# Substitutions in a nanobody directed at a MoaD/ThiS family protein

The target was a MoaD/ThiS family protein from Nitrospirales.

Target sequence: MVTVLLFGQSLKDIVGASELQFEITEGTTLKSLIDAHPDPLEGLMTFLAKSEVLVTVNRKVAVIDSPIRDGDTIKLTHQTNPIFDGARWHNP

Starting nanobody sequence: QVQLVETGGGLVQPGGSLRLSCTASGFTVRDYNMTWYRQAPGKQRELVAVIFSEDGEANYTDSVRGRFTISRDNTKNMVYLQMNSLKPEDTAVYYCNVFPSKSWGQGTQVTVSS

The predicted pose of the binder on its target:
């Protein structure tokens, strides 16, 4: 069983929860997990395709094709704070 | 205005340590997913570490896990990267940022030279 944590309101709204658990088999990736559970996970693919979601698996920075194993915690994090979209940085 | 300023880089021998600092203004670091990235010469910028706003936990790339520690000081509005057991492969410009911003500061140079 793996735990999926959804950080950020956008992801929580799509999934309808902040935490989900799934049974997995050997050879599972995050992508195959999502493909196997379109309700509720299908909506996440739009965000993952845009590289707006930070993916970590078992405290390690990861990607959608990363392998996942029994007991892993997967964090999917999305933040859309508009103050940083196109923001300018000042160098003193 | 939003600003992040990286400091603390330098020249260090393999096996050495450095602590990088990131001073933030114009926003509260506790409310954001704060990151460190690095860019070595001729390579793409890569995520090194993140500290998550929601649970306060840190995650790392495989290459630095166990050696680097990201932390934050919410009272000083600062983010840190403690780098231990440094290797020549860690040589890069290091950037503090807020995920998923693509606006970068000057960074701070870390050089690990045998």
């Amino acid at each position: 069983m793996v735990t999926v944590l959804l950080f950020g309101q956008s992801l929580k709204d799509i999934v309808g929860a902040s935490e989900l658990q799934f049974e997995i088999t050997e050879g599972t990736t995050l992508k195959s997990l999502i493909d196997a559970h379109p309700d509720p996970l299908e909506g996440l693919m739009t965000f993952l395709a845009k590289s707006e979601v930070l993916v970590t698996v078992n405290r390690k920075v990861a990607v959608i094709d990363s392998p996942i194993r029994d007991g892993d915690t997967i964090k999917l994090t999305h933040q859309t704070n508009p103050i940083f979209d196109g923001a300018r940085w000042h160098n003193p | 205005q939003v600003q992040l300023v990286e400091t603390g880089g330098g020249l260090v021998q393999p096996g050495g340590s450095l602590r990088l600092s990131c001073t933030a203004s114009g926003f509260t670091v506790r409310d954001y997913n704060m990151t460190w990235y690095r860019q070595a010469p001729g390579k793409q910028r890569e995520l090194v570490a993140v500290i998550f706003s929601e649970d306060g936990e840190a995650n790392y790339t495989d290459s630095v896990r166990g050696r680097f520690t990201i932390s934050r000081d919410n009272t000083k509005n600062m983010v840190y990267l403690q780098m231990n057991s440094l290797k020549p492969e860690d040589t890069a410009v290091y950037y503090c940022n807020v995920f998923p911003s693509k606006s970068w500061g000057q960074g701070t140079q870390v050089t690990v030279s045998s």

Every structure and outcome described here was computed, and none was measured at the bench.

## Step 1: Tyr32→Leu + Asn33→Tyr + Asn59→Asp + Phe99→Met

In the binder's CDR1, Tyr32 lay against target Gln79, Asn81, Ile83 and Phe84, and Asn33 hydrogen-bonded to target Gln79. Asn59 in CDR2 hydrogen-bonded to target Thr56, while Phe99 in CDR3 covered target Glu52, Val53 and Leu54.

The combination was predicted to be strongly deleterious, so the starting design remained the baseline. The variant could not be placed reliably on the target. Disrupted hydrogen bonds may have contributed, but no single substitution could be blamed.

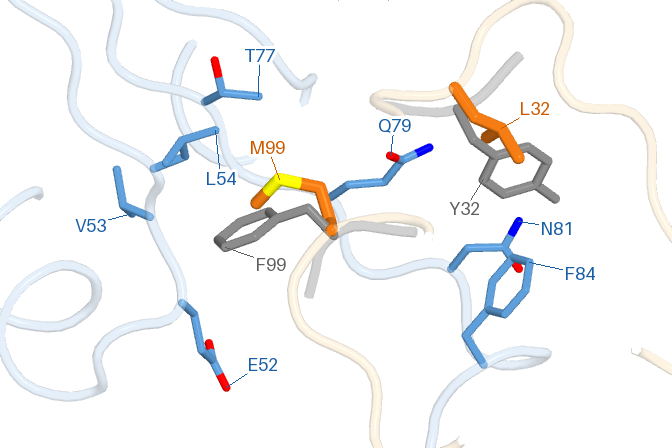
Phe99→Met and Tyr32→Leu are overlaid on the baseline pose near target Leu54, Gln79 and Phe84, with old side chains gray, new ones orange and target residues blue. In every panel, a dashed line is a polar contact in that particular model; some don't hold up in repeat predictions, and the text doesn't count them.

## Step 2: Phe27→Leu + Glu54→Ile

Binder Phe27 in CDR1 touched target Phe84. Glu54 in CDR2 rested on target Phe7, hydrogen-bonded to the backbone of target Gly8 and formed a salt bridge with target Lys12.

The calculation disfavored the pair and gave no dependable binding geometry. Isoleucine can make neither of glutamate's polar interactions, a plausible cost, although losing the ring at position 27 may also have mattered.

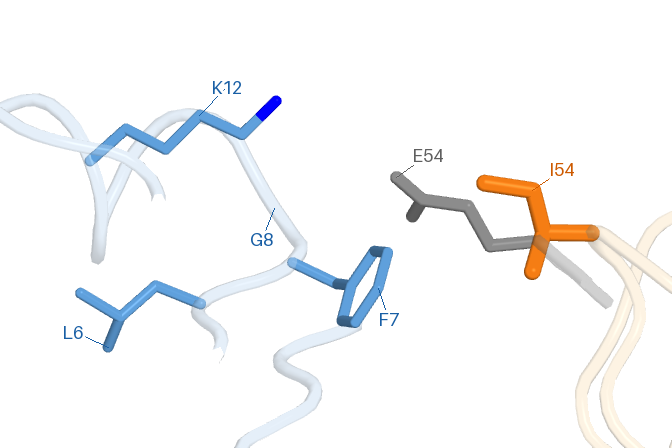
Glu54→Ile is shown with target Phe7, Gly8 and Lys12.

## Step 3: Tyr32→Ile + Asp55→Thr

Binder Tyr32 hydrogen-bonded to target Asn81 and leaned on the surrounding residues. Asp55 in CDR2 touched target Phe7 and paired with the positive charge of target Lys75.

These substitutions were predicted to impair binding severely and were dropped. With the complex left uncertain, the cause could only be inferred: isoleucine lacks tyrosine's reach and hydroxyl, and threonine cannot form a salt bridge.

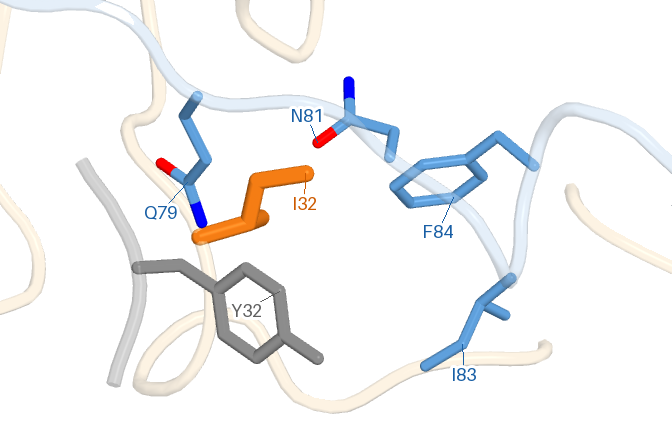
Tyr32→Ile appears beside target Gln79, Asn81, Ile83 and Phe84.

## Step 4: Phe27→Tyr + Phe99→Tyr + Ser101→Leu + Ser103→Arg

Binder Phe27 and Ser101 both contacted target Phe84, and Phe99 lay across target residues 52 to 54. Ser103 in CDR3 only grazed target Gly86 and Ala87.

The set was heavily disfavored by the calculation, and the baseline stood. No trustworthy contacts emerged. An added hydroxyl near target Leu54, or crowding from the larger CDR3 side chains, might have been responsible.

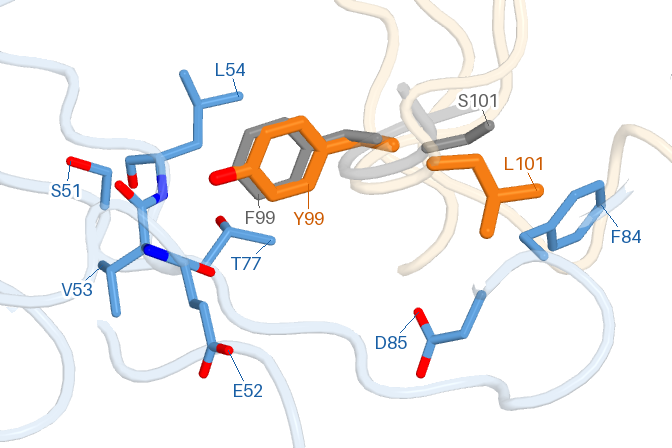
Phe99→Tyr and Ser101→Leu are superimposed on the baseline pose with target Glu52, Leu54 and Phe84.

## Step 5: Phe27→Leu + Asp55→Ala

Binder Phe27 met target Phe84, while Asp55 supplied the salt bridge to target Lys75.

A large impairment of binding was predicted, and the variant, which had no well-defined placement, was discarded. Phe27→Leu had cost less alongside Glu54→Ile in step 2, suggesting that, in this background, alanine at binder position 55 was harder to tolerate than isoleucine at 54.

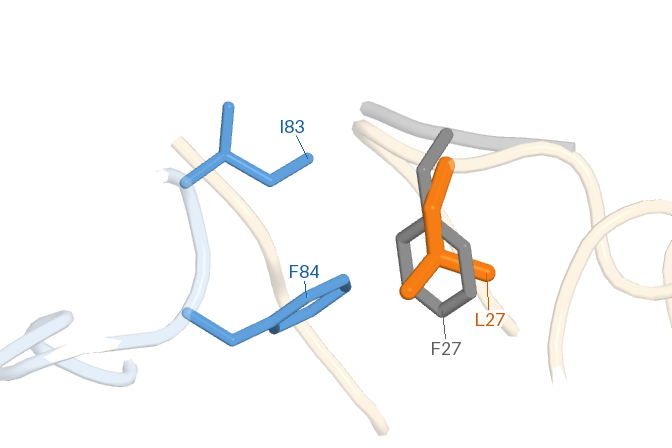
Phe27→Leu is overlaid on the baseline pose beside target Ile83 and Phe84.

## Step 6: Phe27→Tyr + Tyr32→Gly

Both of these binder rings touched target Phe84, and Tyr32 also reached target Gln79, Asn81 and Ile83.

The pair was predicted to be highly deleterious and was not kept. The docking was unreliable, but glycine removes the whole side chain and can loosen a loop, so CDR1 may have lost both contact surface and shape.

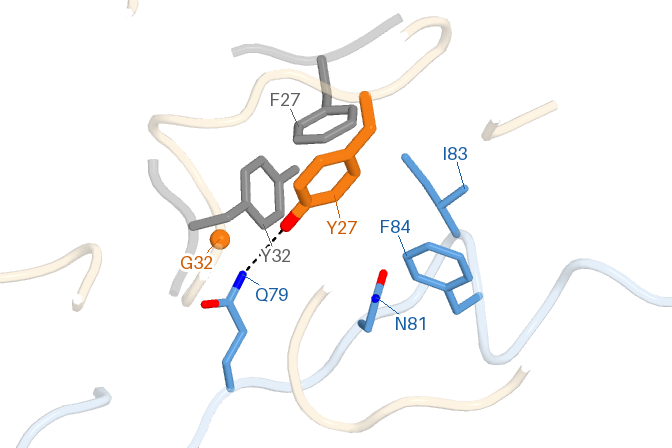
Tyr32→Gly and Phe27→Tyr are drawn with target Gln79, Asn81, Ile83 and Phe84.

## Step 7: Phe27→Trp + Pro100→Asn

Binder Phe27 rested on target Phe84, whereas Pro100 in CDR3 merely brushed target Gln79.

Together the substitutions were predicted to improve binding, and the variant became the baseline. Trp27 reached target Trp89 as well as Phe84. Asn100 hydrogen-bonded to the backbone of target Gln79 and, through its own backbone, to target Asn81. Binder Asn97 and Phe99 gained hydrogen bonds to target Trp89 and Gln79 respectively, although Ser101 left target Phe84. Proline has neither a backbone NH nor a polar side chain, so replacing it probably helped, as the larger ring may have.

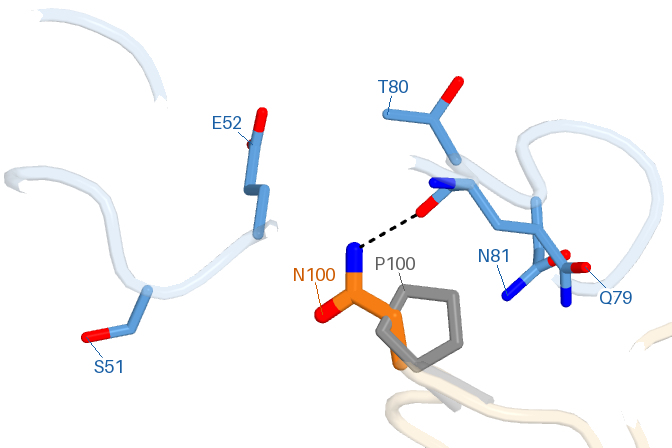
Pro100→Asn is shown with target Glu52, Gln79, Thr80 and Asn81.

## Step 8: Asn33→Leu + Phe52→Gly + Glu54→Asp + Lys102→Pro

Binder Asn33 hydrogen-bonded to target Gln79, and Phe52 in CDR2 covered target strand residues Phe7, Leu54, Lys75 and Thr77. Binder Glu54 paired with target Lys12, while Lys102 had no persistent partner.

The calculation strongly disfavored this set, leaving the baseline unchanged. No credible complex was obtained. Lost amide bonding at position 33 and a cavity at 52 were among several possible causes.

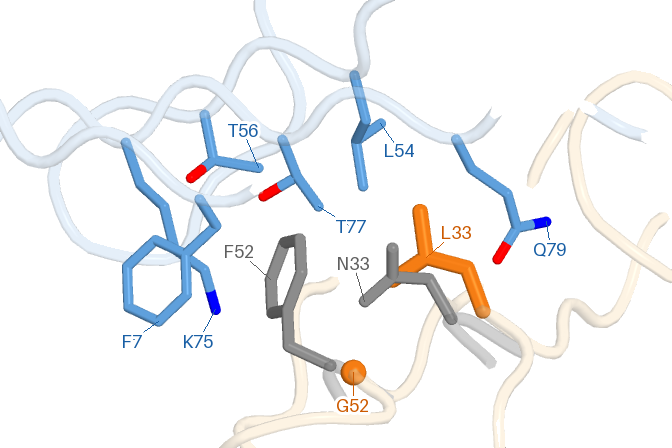
Asn33→Leu and Phe52→Gly appear with target Phe7, Leu54, Thr77 and Gln79.

## Step 9: Val50→Ala + Phe52→Tyr + Asn97→Pro + Ser103→Leu

Binder Val50 and Phe52 shared target Leu54. Asn97 and Ser103 now both hydrogen-bonded to target Trp89, and Ser103 also bonded to the backbone of target Ala87.

Binding was predicted to be greatly impaired, and the set was rejected. The variant's position was unresolved. Thinner packing over target Leu54, or the loss of polar side chains from CDR3, could have accounted for the result.

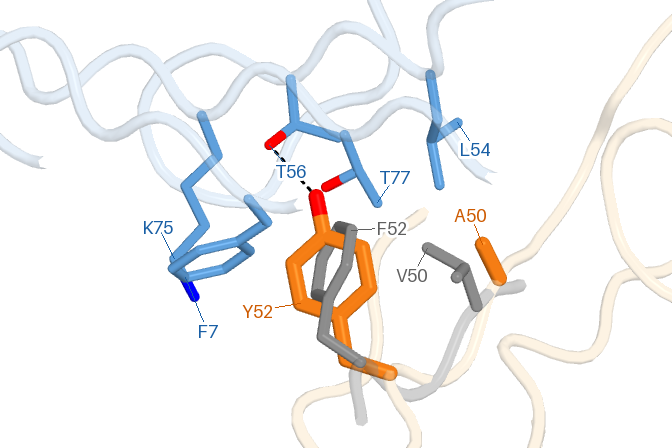
Phe52→Tyr and Val50→Ala are shown near target Phe7, Leu54, Thr56 and Lys75.

## Step 10: Phe52→Thr + Asn59→Asp

Binder Phe52 lay on the target's strands, and Asn59 hydrogen-bonded to target Thr56 while touching target Arg59.

The pair was predicted to be strongly deleterious and was set aside without a reliable model of its contacts. Aspartate might seem suited to a nearby arginine, but its side chain cannot donate a hydrogen bond. Here, as in step 1, its effect was inseparable from accompanying changes.

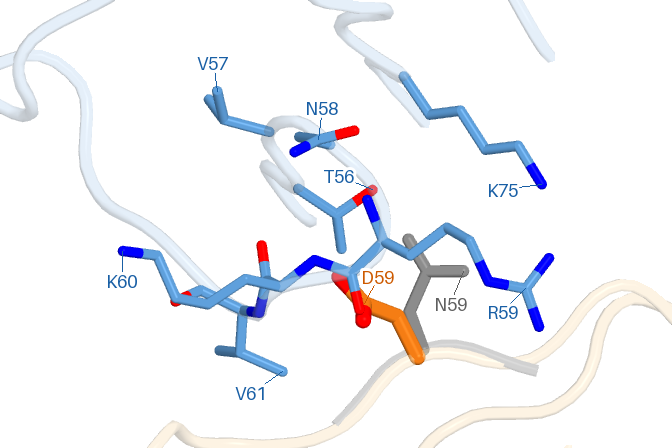
Asn59→Asp is laid over the baseline pose among target Thr56, Arg59 and Lys75.

## Step 11: Phe52→Ile + Phe99→Leu

Both binder rings touched target Leu54. Phe52 also met target Phe7, Lys75 and Thr77, and Phe99 met target Glu52 and Val53.

The calculation favored the pair, which entered the baseline. Ile52 settled against target Phe7, and Leu99 kept target Leu54 and a backbone hydrogen bond to target Asn81. Binder Asn100 gained a bond to the backbone of target Glu52. The smaller side chains touched less of the target but remained hydrophobic, and perhaps let CDR3 seat more closely.

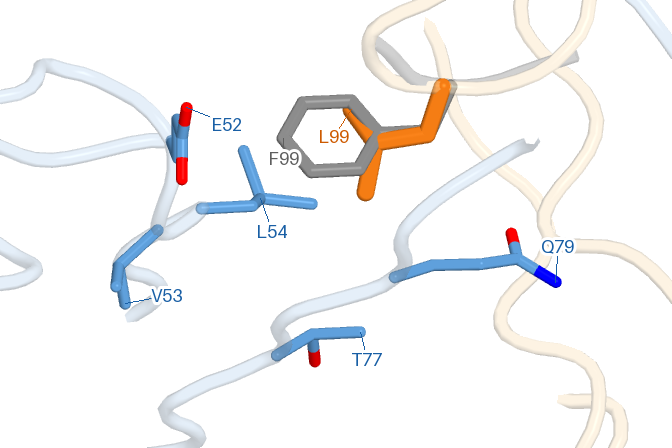
Phe99→Leu is drawn with target Glu52, Val53, Leu54 and Gln79.

## Step 12: Val98→Trp + Leu99→Met

In the binder's CDR3, Val98 contacted target Phe84 and Leu99 contacted target Leu54.

The substitutions were predicted to impair binding and were not retained. Trp98 met target Asn81 instead of Phe84. Met99 spread across target Leu54, Thr77, His78 and Gln79 but lacked the backbone bond to target Asn81, and binder Leu4 lost target Trp89. The extra bulk apparently displaced interactions worth more than those it added.

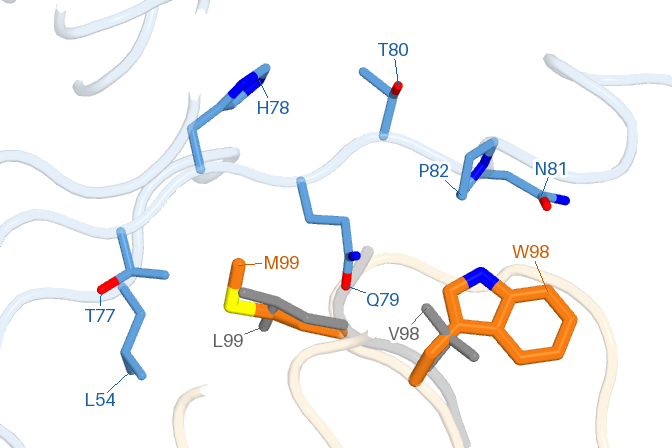
Leu99→Met and Val98→Trp appear with target Leu54, His78, Gln79 and Asn81.

## Step 13: Trp27→Phe + Ala58→Gly + Val98→Leu + Ser103→Trp

Binder Trp27 touched target Phe84 and Trp89, Val98 touched target Phe84, and Ser103 hydrogen-bonded to target Ala87 and Trp89. Ala58 in CDR2 scarcely reached target Arg59.

This combination was predicted to be beneficial and became the baseline. Leu98 contacted target Asn81, Ile83 and Phe84, and Trp103 covered target Phe84 and Trp89. Binder Phe27 and Val2 met target Ile83, Tyr32 lost target Phe84, and Gly58 stayed peripheral. Position 103 seemed to take over the aromatic role of position 27, although no substitution could be credited alone.

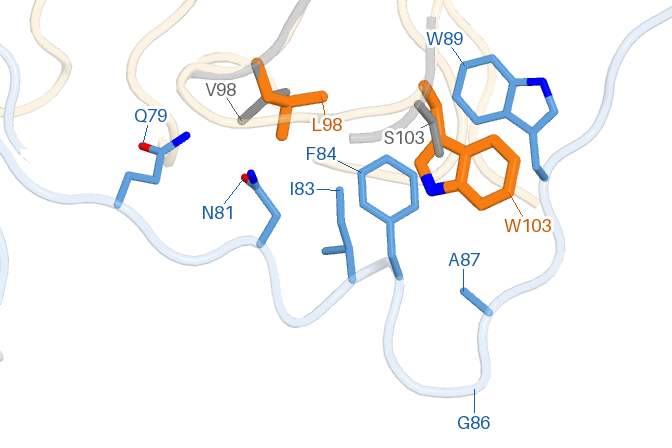
Val98→Leu and Ser103→Trp are shown with target Asn81, Ile83, Phe84 and Trp89.

## Step 14: Leu98→Val + Asn100→Pro

Binder Leu98 lay against target Asn81, Ile83 and Phe84, and Asn100 bridged the backbones of target Glu52 and Gln79.

Restoring the starting residues was strongly disfavored by the calculation, so the baseline held. Val98 reached only target Phe84, and Pro100 touched target residues 79 to 81 without hydrogen bonding. Binder Tyr32 and Asn33 also lost packing against target Gln79. Shorter reach and missing polar bonds probably combined to loosen this region.

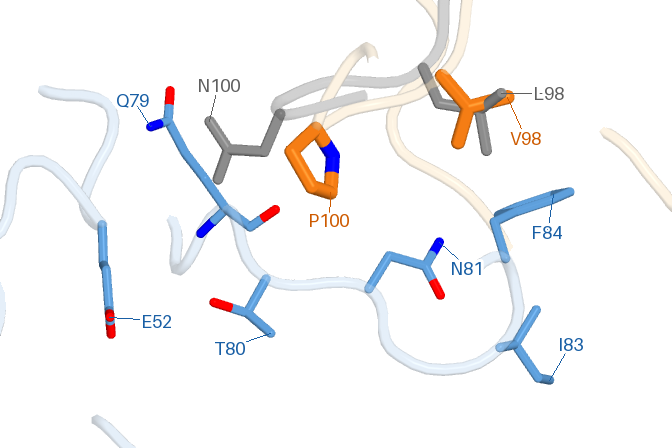
Asn100→Pro and Leu98→Val are drawn beside target Glu52, Gln79, Asn81 and Phe84.

## Step 15: Asp55→Asn + Leu99→Phe

Binder Asp55 formed its salt bridge with target Lys75, while Leu99 fitted against target Leu54 and Gln79.

The pair was predicted to impair binding sharply and was dropped. The nanobody shifted, and Asn55, without the salt bridge, only skimmed target Phe7. Phe99 kept leucine's packing partners but lost the backbone bond to target Asn81, and binder Phe27 and Tyr32 left target Ile83. A need for negative charge at position 55 would also fit steps 3 and 5, though none of these steps isolated it.

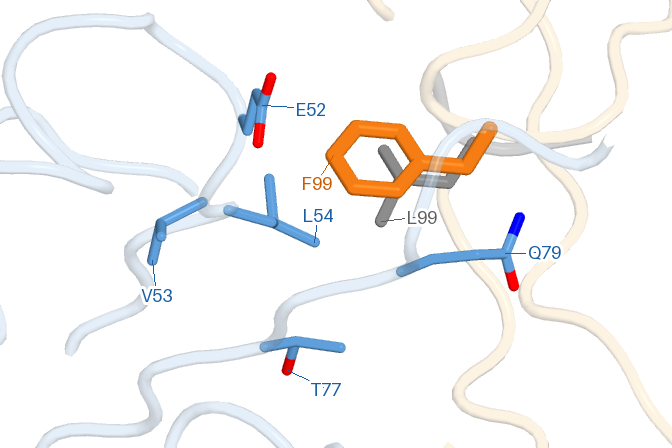
Leu99→Phe is shown with target Glu52, Leu54, Thr77 and Gln79.

## Step 16: Tyr32→Phe + Gly58→Pro + Asn59→Arg + Asn100→Asp

Binder Tyr32 touched target Gln79 and Ile83, and Gly58 lay at the edge of target Arg59. Asn59 hydrogen-bonded to target Thr56, and Asn100 to the target backbone.

Predicted to be severely deleterious, the set was discarded. Its binding mode was undetermined, but charge repulsion was plausible: the new arginine would sit beside target Arg59, and the new aspartate near target Glu52.

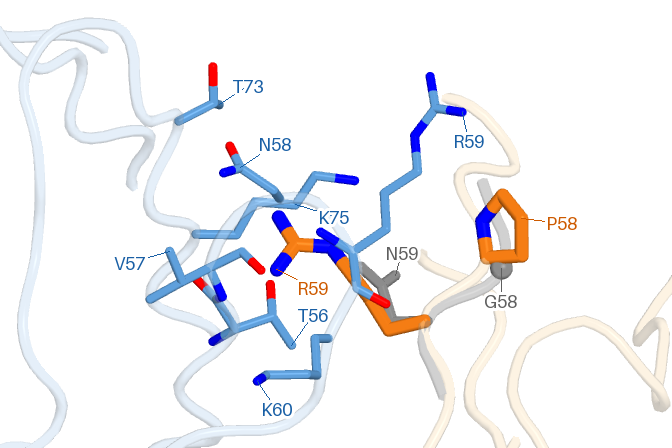
Asn59→Arg and Gly58→Pro are superimposed on the baseline pose with target Thr56, Arg59, Lys60 and Lys75.

## Step 17: Asp31→Glu + Gly58→Ala + Leu99→Phe + Asn100→Pro

Binder Asp31 and Gly58 made little contact. Leu99 formed backbone hydrogen bonds with target Gln79 and Asn81, and Asn100 bonded to target Glu52 and Gln79.

The calculation disfavored the variant, and the baseline was kept. Glu31 gained a backbone bond to target Gln79, and Phe99 covered target residues 52 to 54. However, the hydrogen bonds from binder positions 59, 99 and 100 disappeared, which probably outweighed those gains.

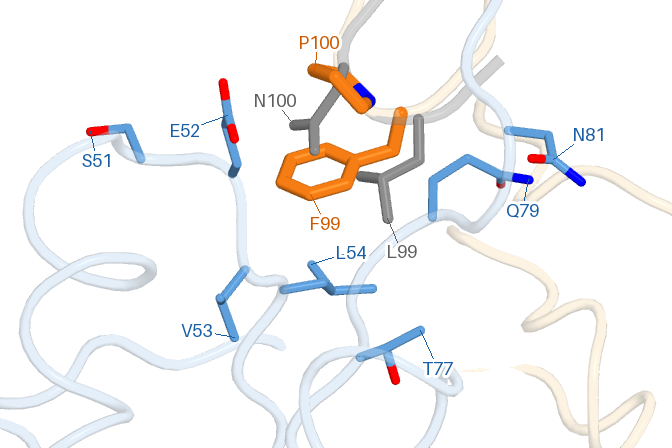
Leu99→Phe and Asn100→Pro appear with target Glu52, Leu54, Gln79 and Asn81.

## Step 18: Asn33→Gln + Glu54→Asp + Leu98→Asn + Trp103→Phe

Binder Asn33 bonded to target Gln79, and Glu54 to target Gly8 and Lys12. Leu98 and Trp103 together covered target Ile83, Phe84 and Trp89.

The substitutions were predicted to be strongly deleterious and were not adopted. No dependable structure showed why. Asparagine would put a polar group against a hydrophobic patch, and even the conservative changes would alter side-chain reach.

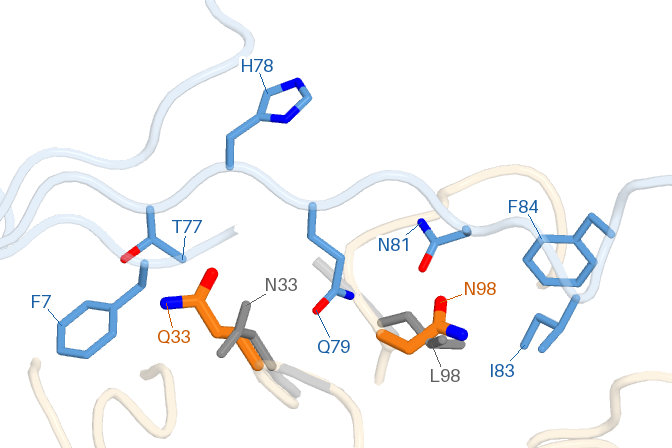
Asn33→Gln and Leu98→Asn are overlaid on the baseline pose near target Gln79, Asn81, Ile83 and Phe84.

## The resulting design: Phe52→Ile + Ala58→Gly + Val98→Leu + Phe99→Leu + Pro100→Asn + Ser103→Trp

The best design was the baseline from step 13. It was strongly favored over the starting nanobody by the calculation, and its interface was modelled with confidence.

Final sequence: QVQLVETGGGLVQPGGSLRLSCTASGFTVRDYNMTWYRQAPGKQRELVAVIISEDGEGNYTDSVRGRFTISRDNTKNMVYLQMNSLKPEDTAVYYCNLLNSKWWGQGTQVTVSS

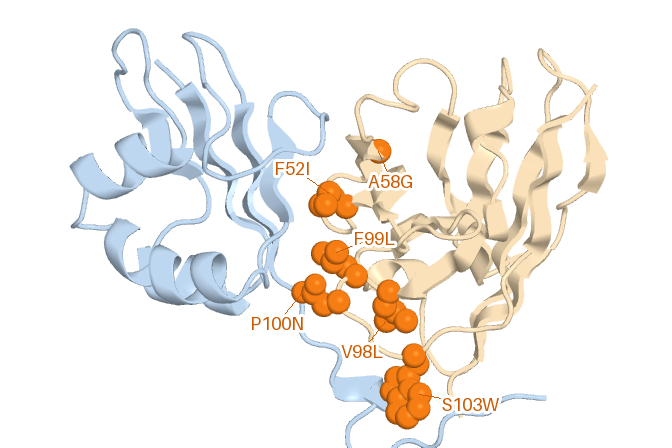
The whole final complex shows the target in pale blue, the binder in pale orange and side chains that differ from the start as orange spheres.

## What the predictions favored against this target

The retained substitutions clustered in CDR3. The predictions favored leucine at binder position 98 and tryptophan at 103 against the hydrophobic patch of target Ile83, Phe84 and Trp89, supported by binder Val2, Phe27 and Tyr32. Around target Gln79 they favored hydrogen bonding from binder Asn33, Asn100 and the backbone of residue 99. Against target Phe7 and Leu54, the aliphatic pair Ile52 and Leu99 was preferred to phenylalanines.

The favored designs also kept CDR2's polar contacts: Glu54 with target Lys12, Asp55 with target Lys75, Glu57 with target Arg59, and Asn59 with target Thr56. Binder framework residues 60 to 62 engaged target residues 59 to 61 but were never varied.

The predictions argued against removing the charge at binder position 55, adding one at 59, stripping the ring from 32, returning proline to 100, or placing a very bulky or polar residue at 98. Because every step combined substitutions, each of these preferences remained an inference from the combinations tried.